Designing a helical minibinder against ribosome-binding factor A

The target is ribosome-binding factor A, a protein that helps the small ribosomal subunit mature, here from a bacterium of the Patescibacteria group; the sequence may represent one domain of it. The site spans helices near both ends of the chain, together with neighbouring strands and loops, and mixes nonpolar patches with charged side chains. The binder has 81 residues in three helices.

Target sequence: MSGHRDQAEEALLMRLAARYIAREANRDSLITPTRATLAPGRTKATVYVSVFPDTAVESALSFLRRRQHDFFEFLKKESRLSPIPGVRFEFDLGEKNRQHLDDISRKL

Starting binder: MDEKKKKIKKLWEESKKKIEERKKKEKEEGDEEDEEDLDFFVRRMIDADEMLEKFLKKDPDNAEEILRKYAIFLDFILKIV

Computed backbone of the complex, before any changes:
């Protein structure tokens, strides 16, 4: 039962991260949120991202990590979350295992 | 690889249409901030398409990985729009 609320909030965090990134990121990399996890108590969360090209991973994460407070303020402004989680950004190492081109193409 | 490129192009076109339909709906509902965010998504899709073409030319041996990353981006856009 509690998992339904967490899943909804995790989906919202991914959408808000996408909105923030679309406004704020530079054009040198493609940053895509792929997962979000809420910690117990919902005061902390992690948003995982896929980055293209692979050589831009470190600079993309550096950009996002420098903006963690700004993203927190964005969440306050743009959502009704209570509490507003502190969000950290991480690279999604597992997306290669979960997302194959053939699987994505099949949904078309 | 050409077949996979064609499927990705269709996905791009579907994503663009979905954003345009969403913009129309948000305009009718009076939510201008959501409309602006959709414009940023369109811009990001255009940027991503340019990156795709550049990297496919530059690093053709890595084409499948390039297309996979691009597909992840487009699939995500379709989910959130």
């Amino acid at each position: 039962m509690s998992g339904h609320r967490d899943q909804a909030e995790e989906a919202l965090l991914m959408r808000l991260a996408a909105r923030y990134i679309a406004r704020e990121a530079n054009r040198d990399s493609l940053i895509t949120p792929t997962r979000a996890t809420l910690a117990p108590g919902r005061t902390k969360a992690t948003v995982y991202v896929s980055v293209f090209p692979d050589t831009a991973v470190e600079s993309a994460l550096s950009f996002l990590r420098r903006r963690q407070h700004d993203f927190f303020e964005f969440l306050k402004k743009e959502s009704r979350l209570s509490p507003i989680p502190g969000v950290r950004f991480e690279f999604d190492l597992g997306e290669k295992n979960r997302q194959h081109l053939d699987d994505i193409s099949r949904k078309l | 690889m050409d077949e996979k490129k064609k499927k990705i192009k269709k996905l791009w076109e579907e994503s663009k249409k979905k954003i345009e339909e969403r913009k129309k709906k948000e305009k009718e509902e009076g939510d201008e901030e959501d409309e602006e965010d959709l414009d940023f998504f369109v811009r990001r899709m255009i940027d991503a398409d340019e990156m795709l073409e550049k990297f496919l030319k530059k690093d053709p041996d890595n084409a499948e990985e390039i297309l996979r990353k691009y597909a992840i981006f487009l699939d995500f856009i379709l989910k959130i729009v």

All structures and outcomes here come from a structure prediction model, and no binding has been measured. Each variant is compared with the parent sequence, meaning the best design up to that point. Substitutions are always in the binder, and target residues are identified as such.

1. Changing leucine 11 to glutamate and phenylalanine 40 to alanine is predicted to impair binding. Leu11, in the first helix, rests against target Leu108, whereas glutamate finds no stable partner. In the second helix, Phe40 covers target Ala22 and Arg23, but alanine reaches only Ala22. Both substitutions remove nonpolar contact, so either could be responsible. The parent sequence is kept.

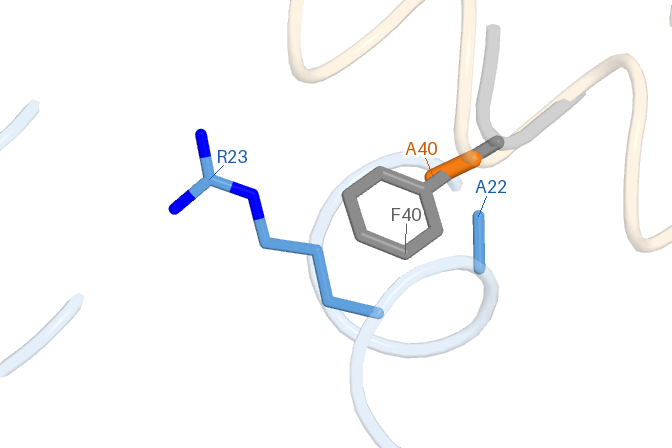
Phenylalanine 40 to alanine beside target Ala22 and Arg23, with the old side chain in gray, the new one in orange and target residues in blue. Only one of the repeated predictions is pictured each time, with dashes for its possible hydrogen bonds; the description keeps to bonds found in a majority of the models.

2. With glutamate 64 to asparagine and arginine 68 to methionine, both in the third helix, the modelled interface deteriorates. Glu64 only grazes target Leu101, so it has little to lose. Arg68, however, forms a salt bridge with target Glu95, hydrogen bonds to the backbone of target Gln99, and lies along target Lys96, His100 and Leu101. Methionine retains only the Leu101 contact, which makes it the likelier cause. Neither substitution is kept.

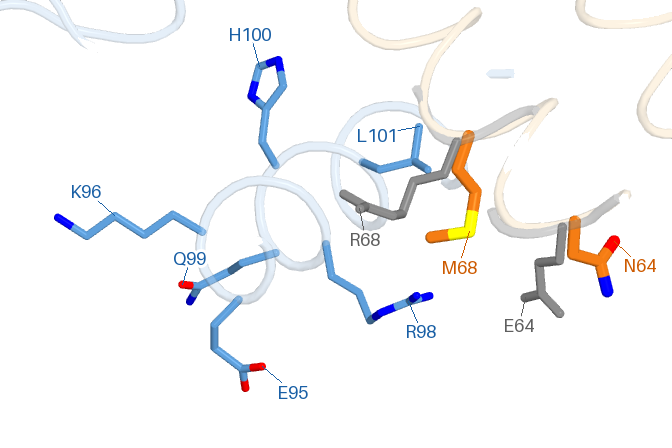
Arginine 68 to methionine and glutamate 64 to asparagine, with target Glu95, Lys96, Gln99, His100 and Leu101.

3. This variant takes phenylalanine 55 to tyrosine, isoleucine 66 to threonine and isoleucine 72 to leucine, and computed binding goes up. Tyr55, in the second helix, keeps an aromatic ring against target Phe52 and Pro53, and Thr66, in the third, still meets target Phe52. Leu72 stays on target Gln99 but exchanges target Thr32 for Ile104, a more hydrophobic partner. That may explain the gain, although no substitution is tested alone and binder Lys69 loses its salt bridge to target Glu95. All three enter the parent sequence.

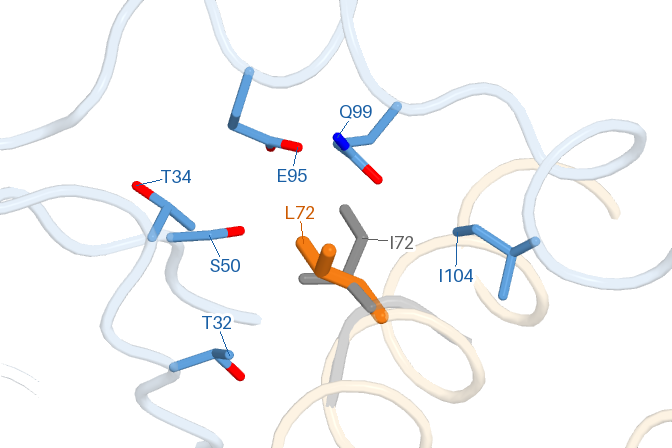
Isoleucine 72 to leucine, with target Thr32, Gln99 and Ile104.

4. Predicted binding is weaker with tyrosine 55 to isoleucine and lysine 69 to tyrosine. Ile55 touches target Phe52 but no longer Pro53. Lys69, in the third helix, lies across target Phe52 while its amino group engages the backbone of target Val51 and the charge of target Asp54. Tyrosine keeps Phe52 and adds target Leu101, but gives up those polar interactions, apparently a poor exchange. The parent sequence stands.

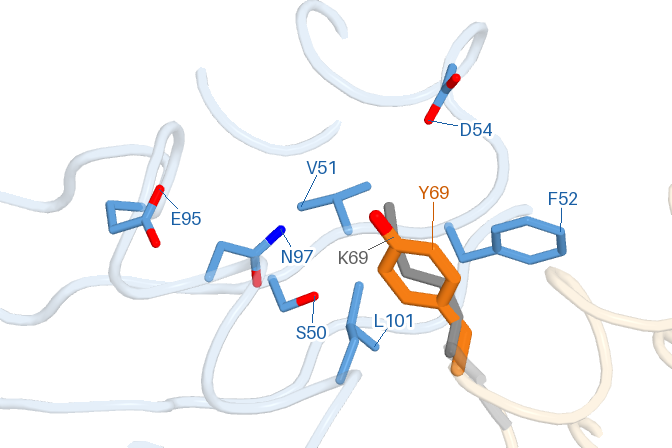
Lysine 69 to tyrosine, with target Val51, Phe52, Asp54 and Leu101.

5. Arginine 68 to lysine, paired with isoleucine 80 to alanine, makes the design less likely to bind, by the model. Lysine preserves the charge, yet leaves all of arginine's partners and settles against target Ser105. This suggests that the reach and hydrogen-bonding geometry of the guanidinium group matter. At the end of the third helix, Ala80 also gives up most of isoleucine's contact with target Arg15. Both substitutions are discarded.

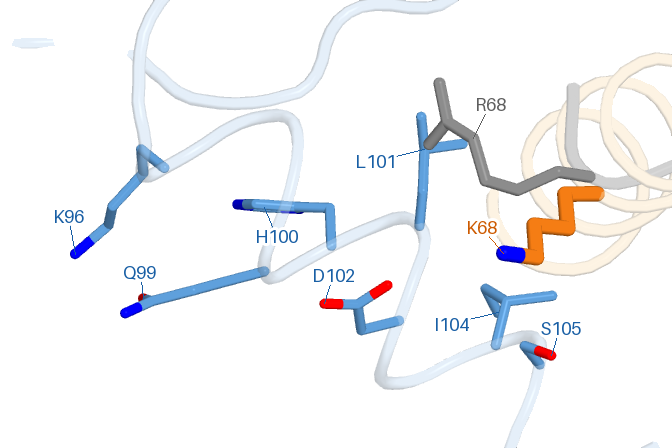
Arginine 68 to lysine, with target Lys96, Gln99, His100, Leu101 and Ser105.

6. The modelled interface improves when the second helix takes aspartate 34 to glutamate and aspartate 47 to leucine. Position 34 only brushes target Arg19, before and after. Leu47 gives up a salt bridge with target Arg27 but still lies against that residue. Exposed salt bridges often contribute little, and leucine may suit the nonpolar stem of the arginine. Binder Arg44 also shifts a backbone hydrogen bond from target Ala22 to Ser29, so the source of the gain is uncertain. This variant becomes the parent sequence.

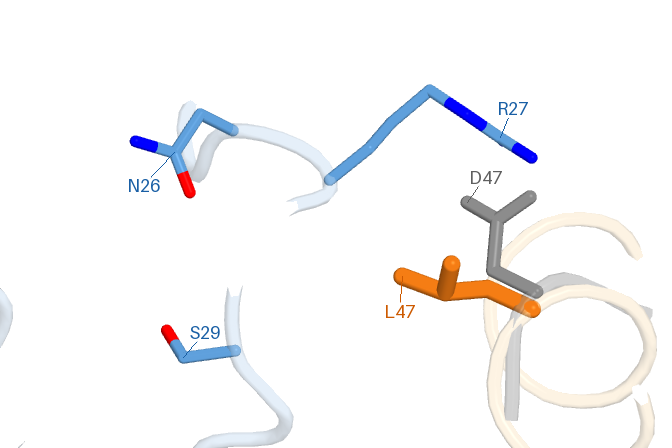
Aspartate 47 to leucine, with target Asn26, Arg27 and Ser29.

7. Computed binding goes down with leucine 47 to asparagine and phenylalanine 76 to threonine. Asn47 remains against target Arg27 and adds a hydrogen bond to its backbone. Phe76, in the third helix, spans a largely nonpolar patch of target Met14, Ala18, Thr32 and Pro33, of which threonine reaches only Thr32. The new hydrogen bond seems not to repay the lost hydrophobic surface, and the parent sequence is retained.

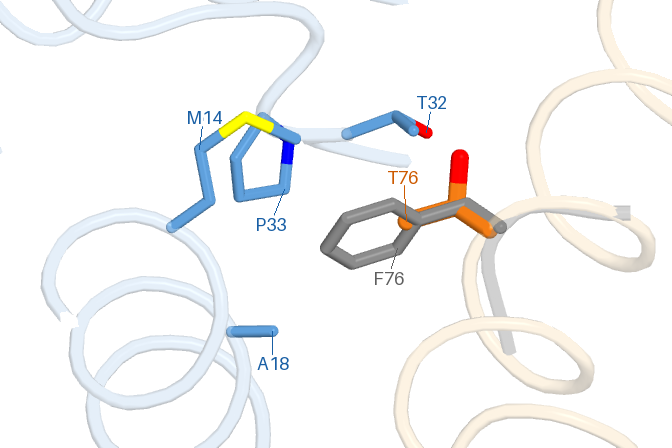
Phenylalanine 76 to threonine, with target Met14, Ala18, Thr32 and Pro33.

8. Glutamate 33 to lysine with phenylalanine 76 to valine leaves predicted binding about the same. Glu33, in the second helix, sits near the like charge of target Glu78, and lysine turns that repulsion into a salt bridge. Valine, like threonine before it, reaches only target Thr32. An electrostatic gain may be cancelling a loss of packing. Neither substitution is carried forward.

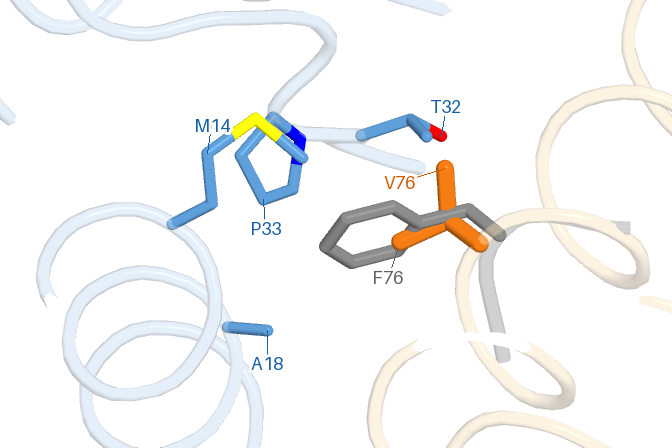
Phenylalanine 76 to valine, with target Met14, Ala18, Thr32 and Pro33.

9. With tyrosine 55 to leucine and leucine 72 to alanine, the design is far less likely to bind, by the model. In the parent sequence, Tyr55 covers target Phe52 and Pro53, while Leu72 meets target Gln99 and Ile104. The variant cannot be placed reliably on the target, so its contacts cannot be read. Shrinking side chains at separate parts of the site may remove too much support at once. The parent sequence remains.

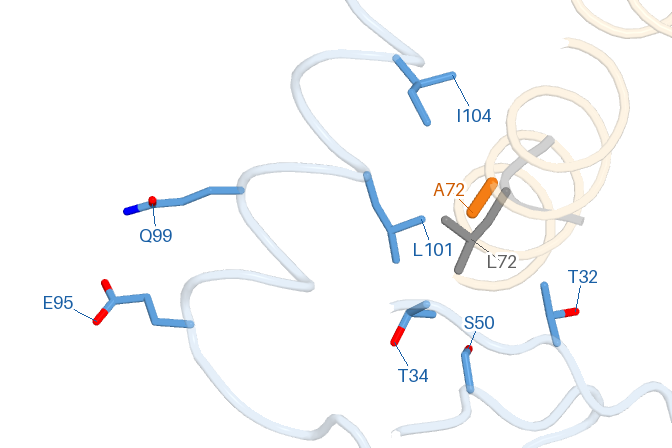
Leucine 72 to alanine, with target Thr32, Gln99 and Ile104.

10. Predicted binding is much weaker after lysine 69 to alanine and phenylalanine 73 to leucine. Ala69 still touches target Phe52, but cannot form the hydrogen bond to target Val51 or the salt bridge to target Asp54. Leu73, one helical turn along, keeps the contact with target Leu30 using a smaller side chain. Losing lysine's polar interactions is the most visible change, though the missing ring may contribute. The variant is set aside.

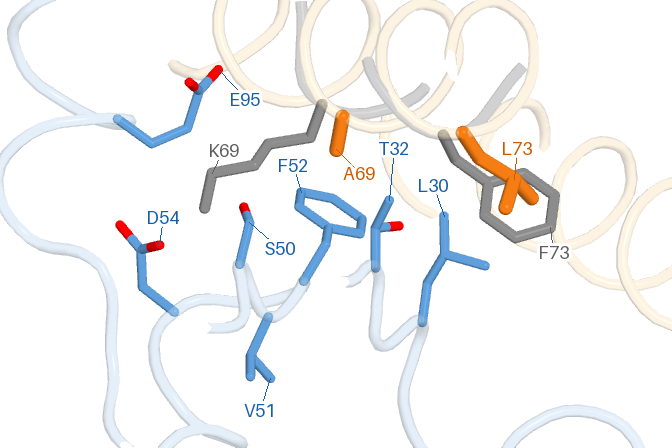
Lysine 69 to alanine and phenylalanine 73 to leucine, with target Leu30, Val51, Phe52 and Asp54.

11. Taking both glutamate 33 and glutamate 65 to arginine is predicted to impair binding. Arg33 pairs with target Glu78 but also approaches the positive charge of target Arg19. In the third helix, Arg65 pairs with target Asp54 at the expense of glutamate's salt bridge to target Lys96. The binder's first helix also loses contacts with target Leu101, Asp102 and Ser105. Where both charges are nearby, a reversal can simply trade one interaction for another. The parent sequence is unchanged.

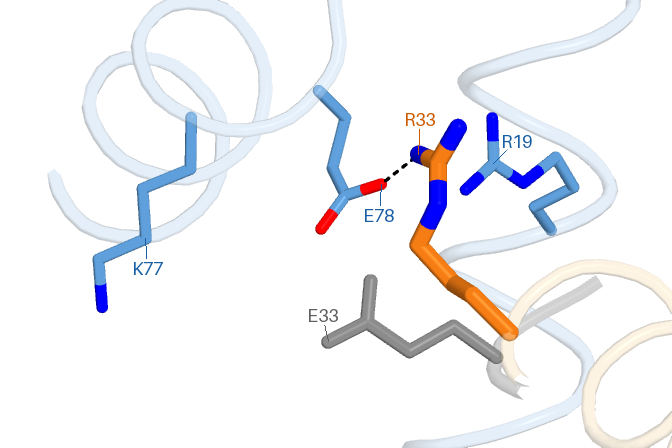
Glutamate 33 to arginine, with target Arg19, Lys77 and Glu78.

12. The modelled interface deteriorates sharply with phenylalanine 40 to tyrosine and leucine 72 to asparagine. Tyr40 keeps the contacts with target Ala22 and Arg23. Asn72 hydrogen bonds to target Glu95 but leaves target Gln99 and Ile104. A polar amide may be a poor replacement for leucine here, although the tyrosine could share the blame. Neither is adopted.

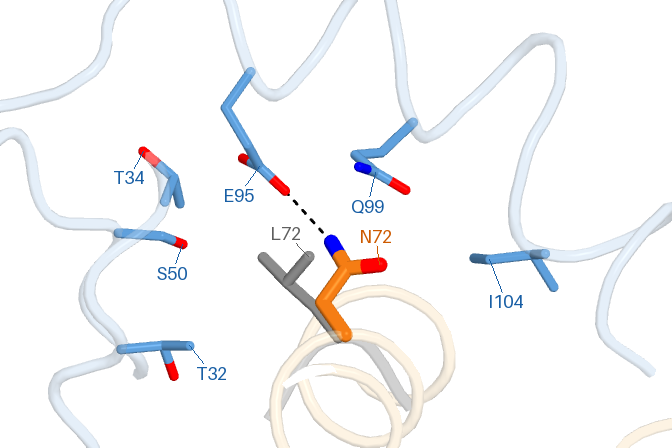
Leucine 72 to asparagine, with target Glu95, Gln99 and Ile104.

13. Phenylalanine 40 to tyrosine, now with alanine 48 to threonine, sends computed binding steeply down. Tyr40 again meets target Ala22 and Arg23, and Thr48, in the second helix, meets target Leu30 as alanine does. Salt bridges from binder Lys4 to target Asp102 and binder Glu36 to target Arg23 disappear, but the contacts hardly explain so large a drop. Tyr40 is suspect because it appears here and in variant 12, though never alone. The parent sequence is kept.

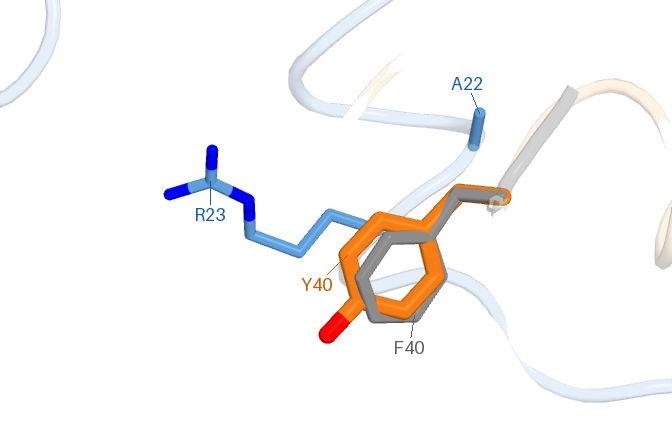
Phenylalanine 40 to tyrosine, with target Ala22 and Arg23.

14. With leucine 72 to methionine and phenylalanine 73 to valine, predicted binding is weaker. The binder shifts on the target. Met72 leaves target Gln99 and Ile104 for target Thr32, Thr34, Ser50, Glu95 and His100, while Val73 only skims target Leu30 and Thr32. Methionine's wider reach may reflect the displacement more than a better fit. Both substitutions are dropped.

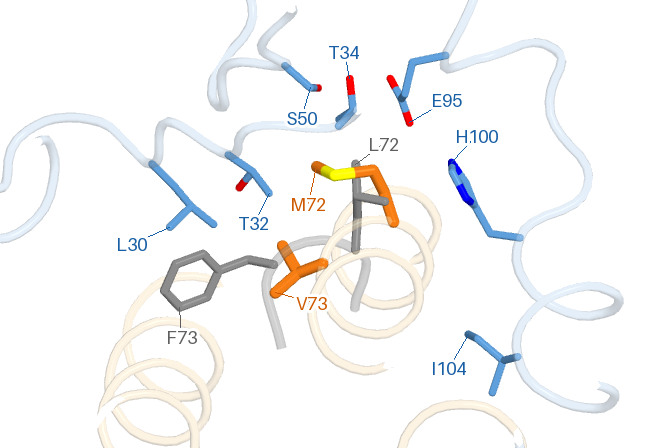
Leucine 72 to methionine and phenylalanine 73 to valine, with target Leu30, Thr32, Glu95, His100 and Ile104.

15. Isoleucine 8 to valine together with glutamate 33 to lysine is predicted to improve binding. Position 8, in the first helix, makes only marginal contact with target Leu101 and Leu108 in either form. Lys33 again replaces repulsion from target Glu78 with a salt bridge, this time with binder Phe76 intact. That supports the reading of variant 8 as a cancellation, although Val8 may also contribute. Both substitutions join the parent sequence.

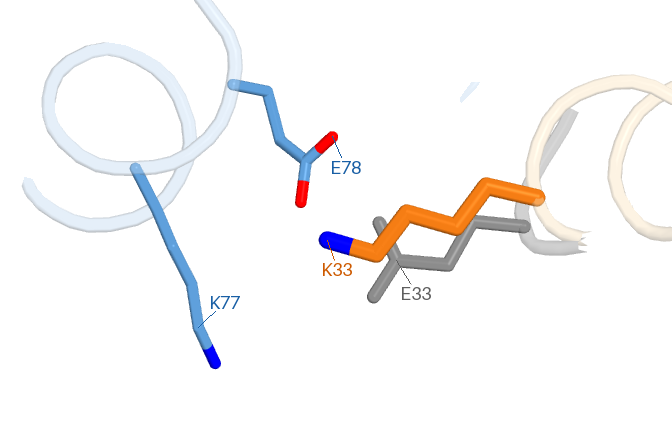
Glutamate 33 to lysine, with target Lys77 and Glu78.

16. Combining glutamate 65 to tyrosine, lysine 69 to alanine and phenylalanine 76 to valine makes computed binding go down. Tyr65 lies against target Phe52 and Asp54 but loses the salt bridge to target Lys96. Ala69 again lacks the polar links to target Val51 and Asp54, and Val76 reaches only target Thr32. The added ring apparently cannot make up for these losses, so the parent sequence stays.

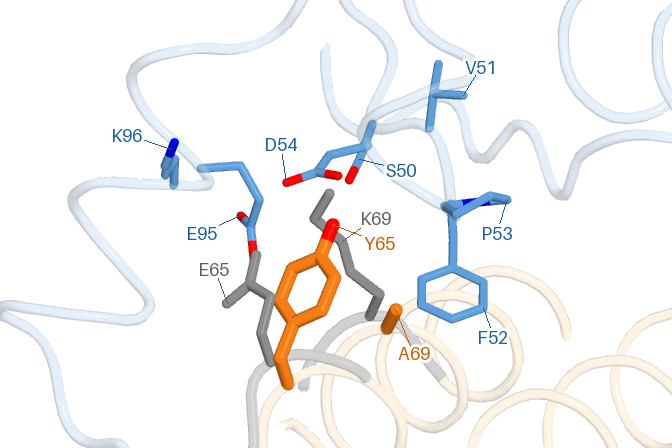
Lysine 69 to alanine and glutamate 65 to tyrosine, with target Val51, Phe52, Asp54 and Lys96.

17. Arginine 44 to glutamine with phenylalanine 76 to valine is less likely to bind, by the model. From the second helix, Arg44 hydrogen bonds to the backbone of target Ala25, Asn26 and Ser29, all in a loop. The shorter glutamine keeps only the contact with target Ala22, and Val76 again leaves most of its patch uncovered. Either loss could account for the result, and neither substitution is kept.

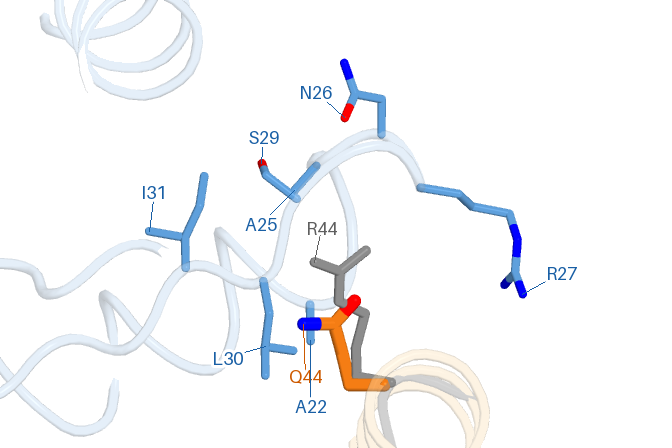
Arginine 44 to glutamine, with target Ala22, Ala25, Asn26 and Ser29.

The best design is variant 15. Its predicted binding is much stronger than that of the starting design, and its interface is modelled with confidence. It carries Val8, Lys33, Glu34, Leu47, Tyr55, Thr66 and Leu72.

Final binder: MDEKKKKVKKLWEESKKKIEERKKKEKEEGDEKEEEDLDFFVRRMILADEMLEKYLKKDPDNAEETLRKYALFLDFILKIV

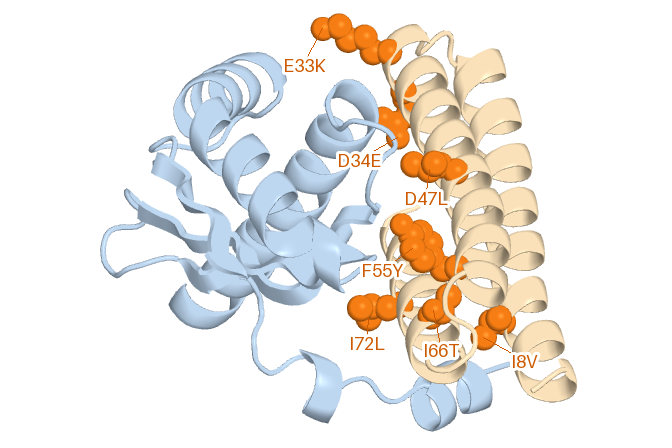
The whole final complex, with the target in pale blue, the binder in pale orange and side chains that differ from the start as orange spheres.

What does this target want from a binder? Since substitutions are always tested in groups, each preference is an inference. The predictions favor large nonpolar side chains across the second and third helices: Phe40 on target Ala22 and Arg23, Phe73 on target Leu30, and Phe76 on the patch around target Met14 and Pro33. They also favor an aromatic ring at position 55 over target Phe52 and Pro53, and leucines at 47, 72 and 11, against target Arg27, Ile104 and Leu108 respectively.

Among polar contacts, the predictions favor long, positive side chains that reach the target's backbone: Arg44 at the loop around target Asn26, Arg68 at target Gln99 and Glu95, and Lys69 at target Val51 and Asp54. Lys33 suits target Glu78, and Glu65 is best left paired with target Lys96. The changes to avoid, by the model, are shortening those backbone-binding side chains, shrinking the aromatic rings, putting small or polar residues at position 72, and probably adding a hydroxyl to Phe40.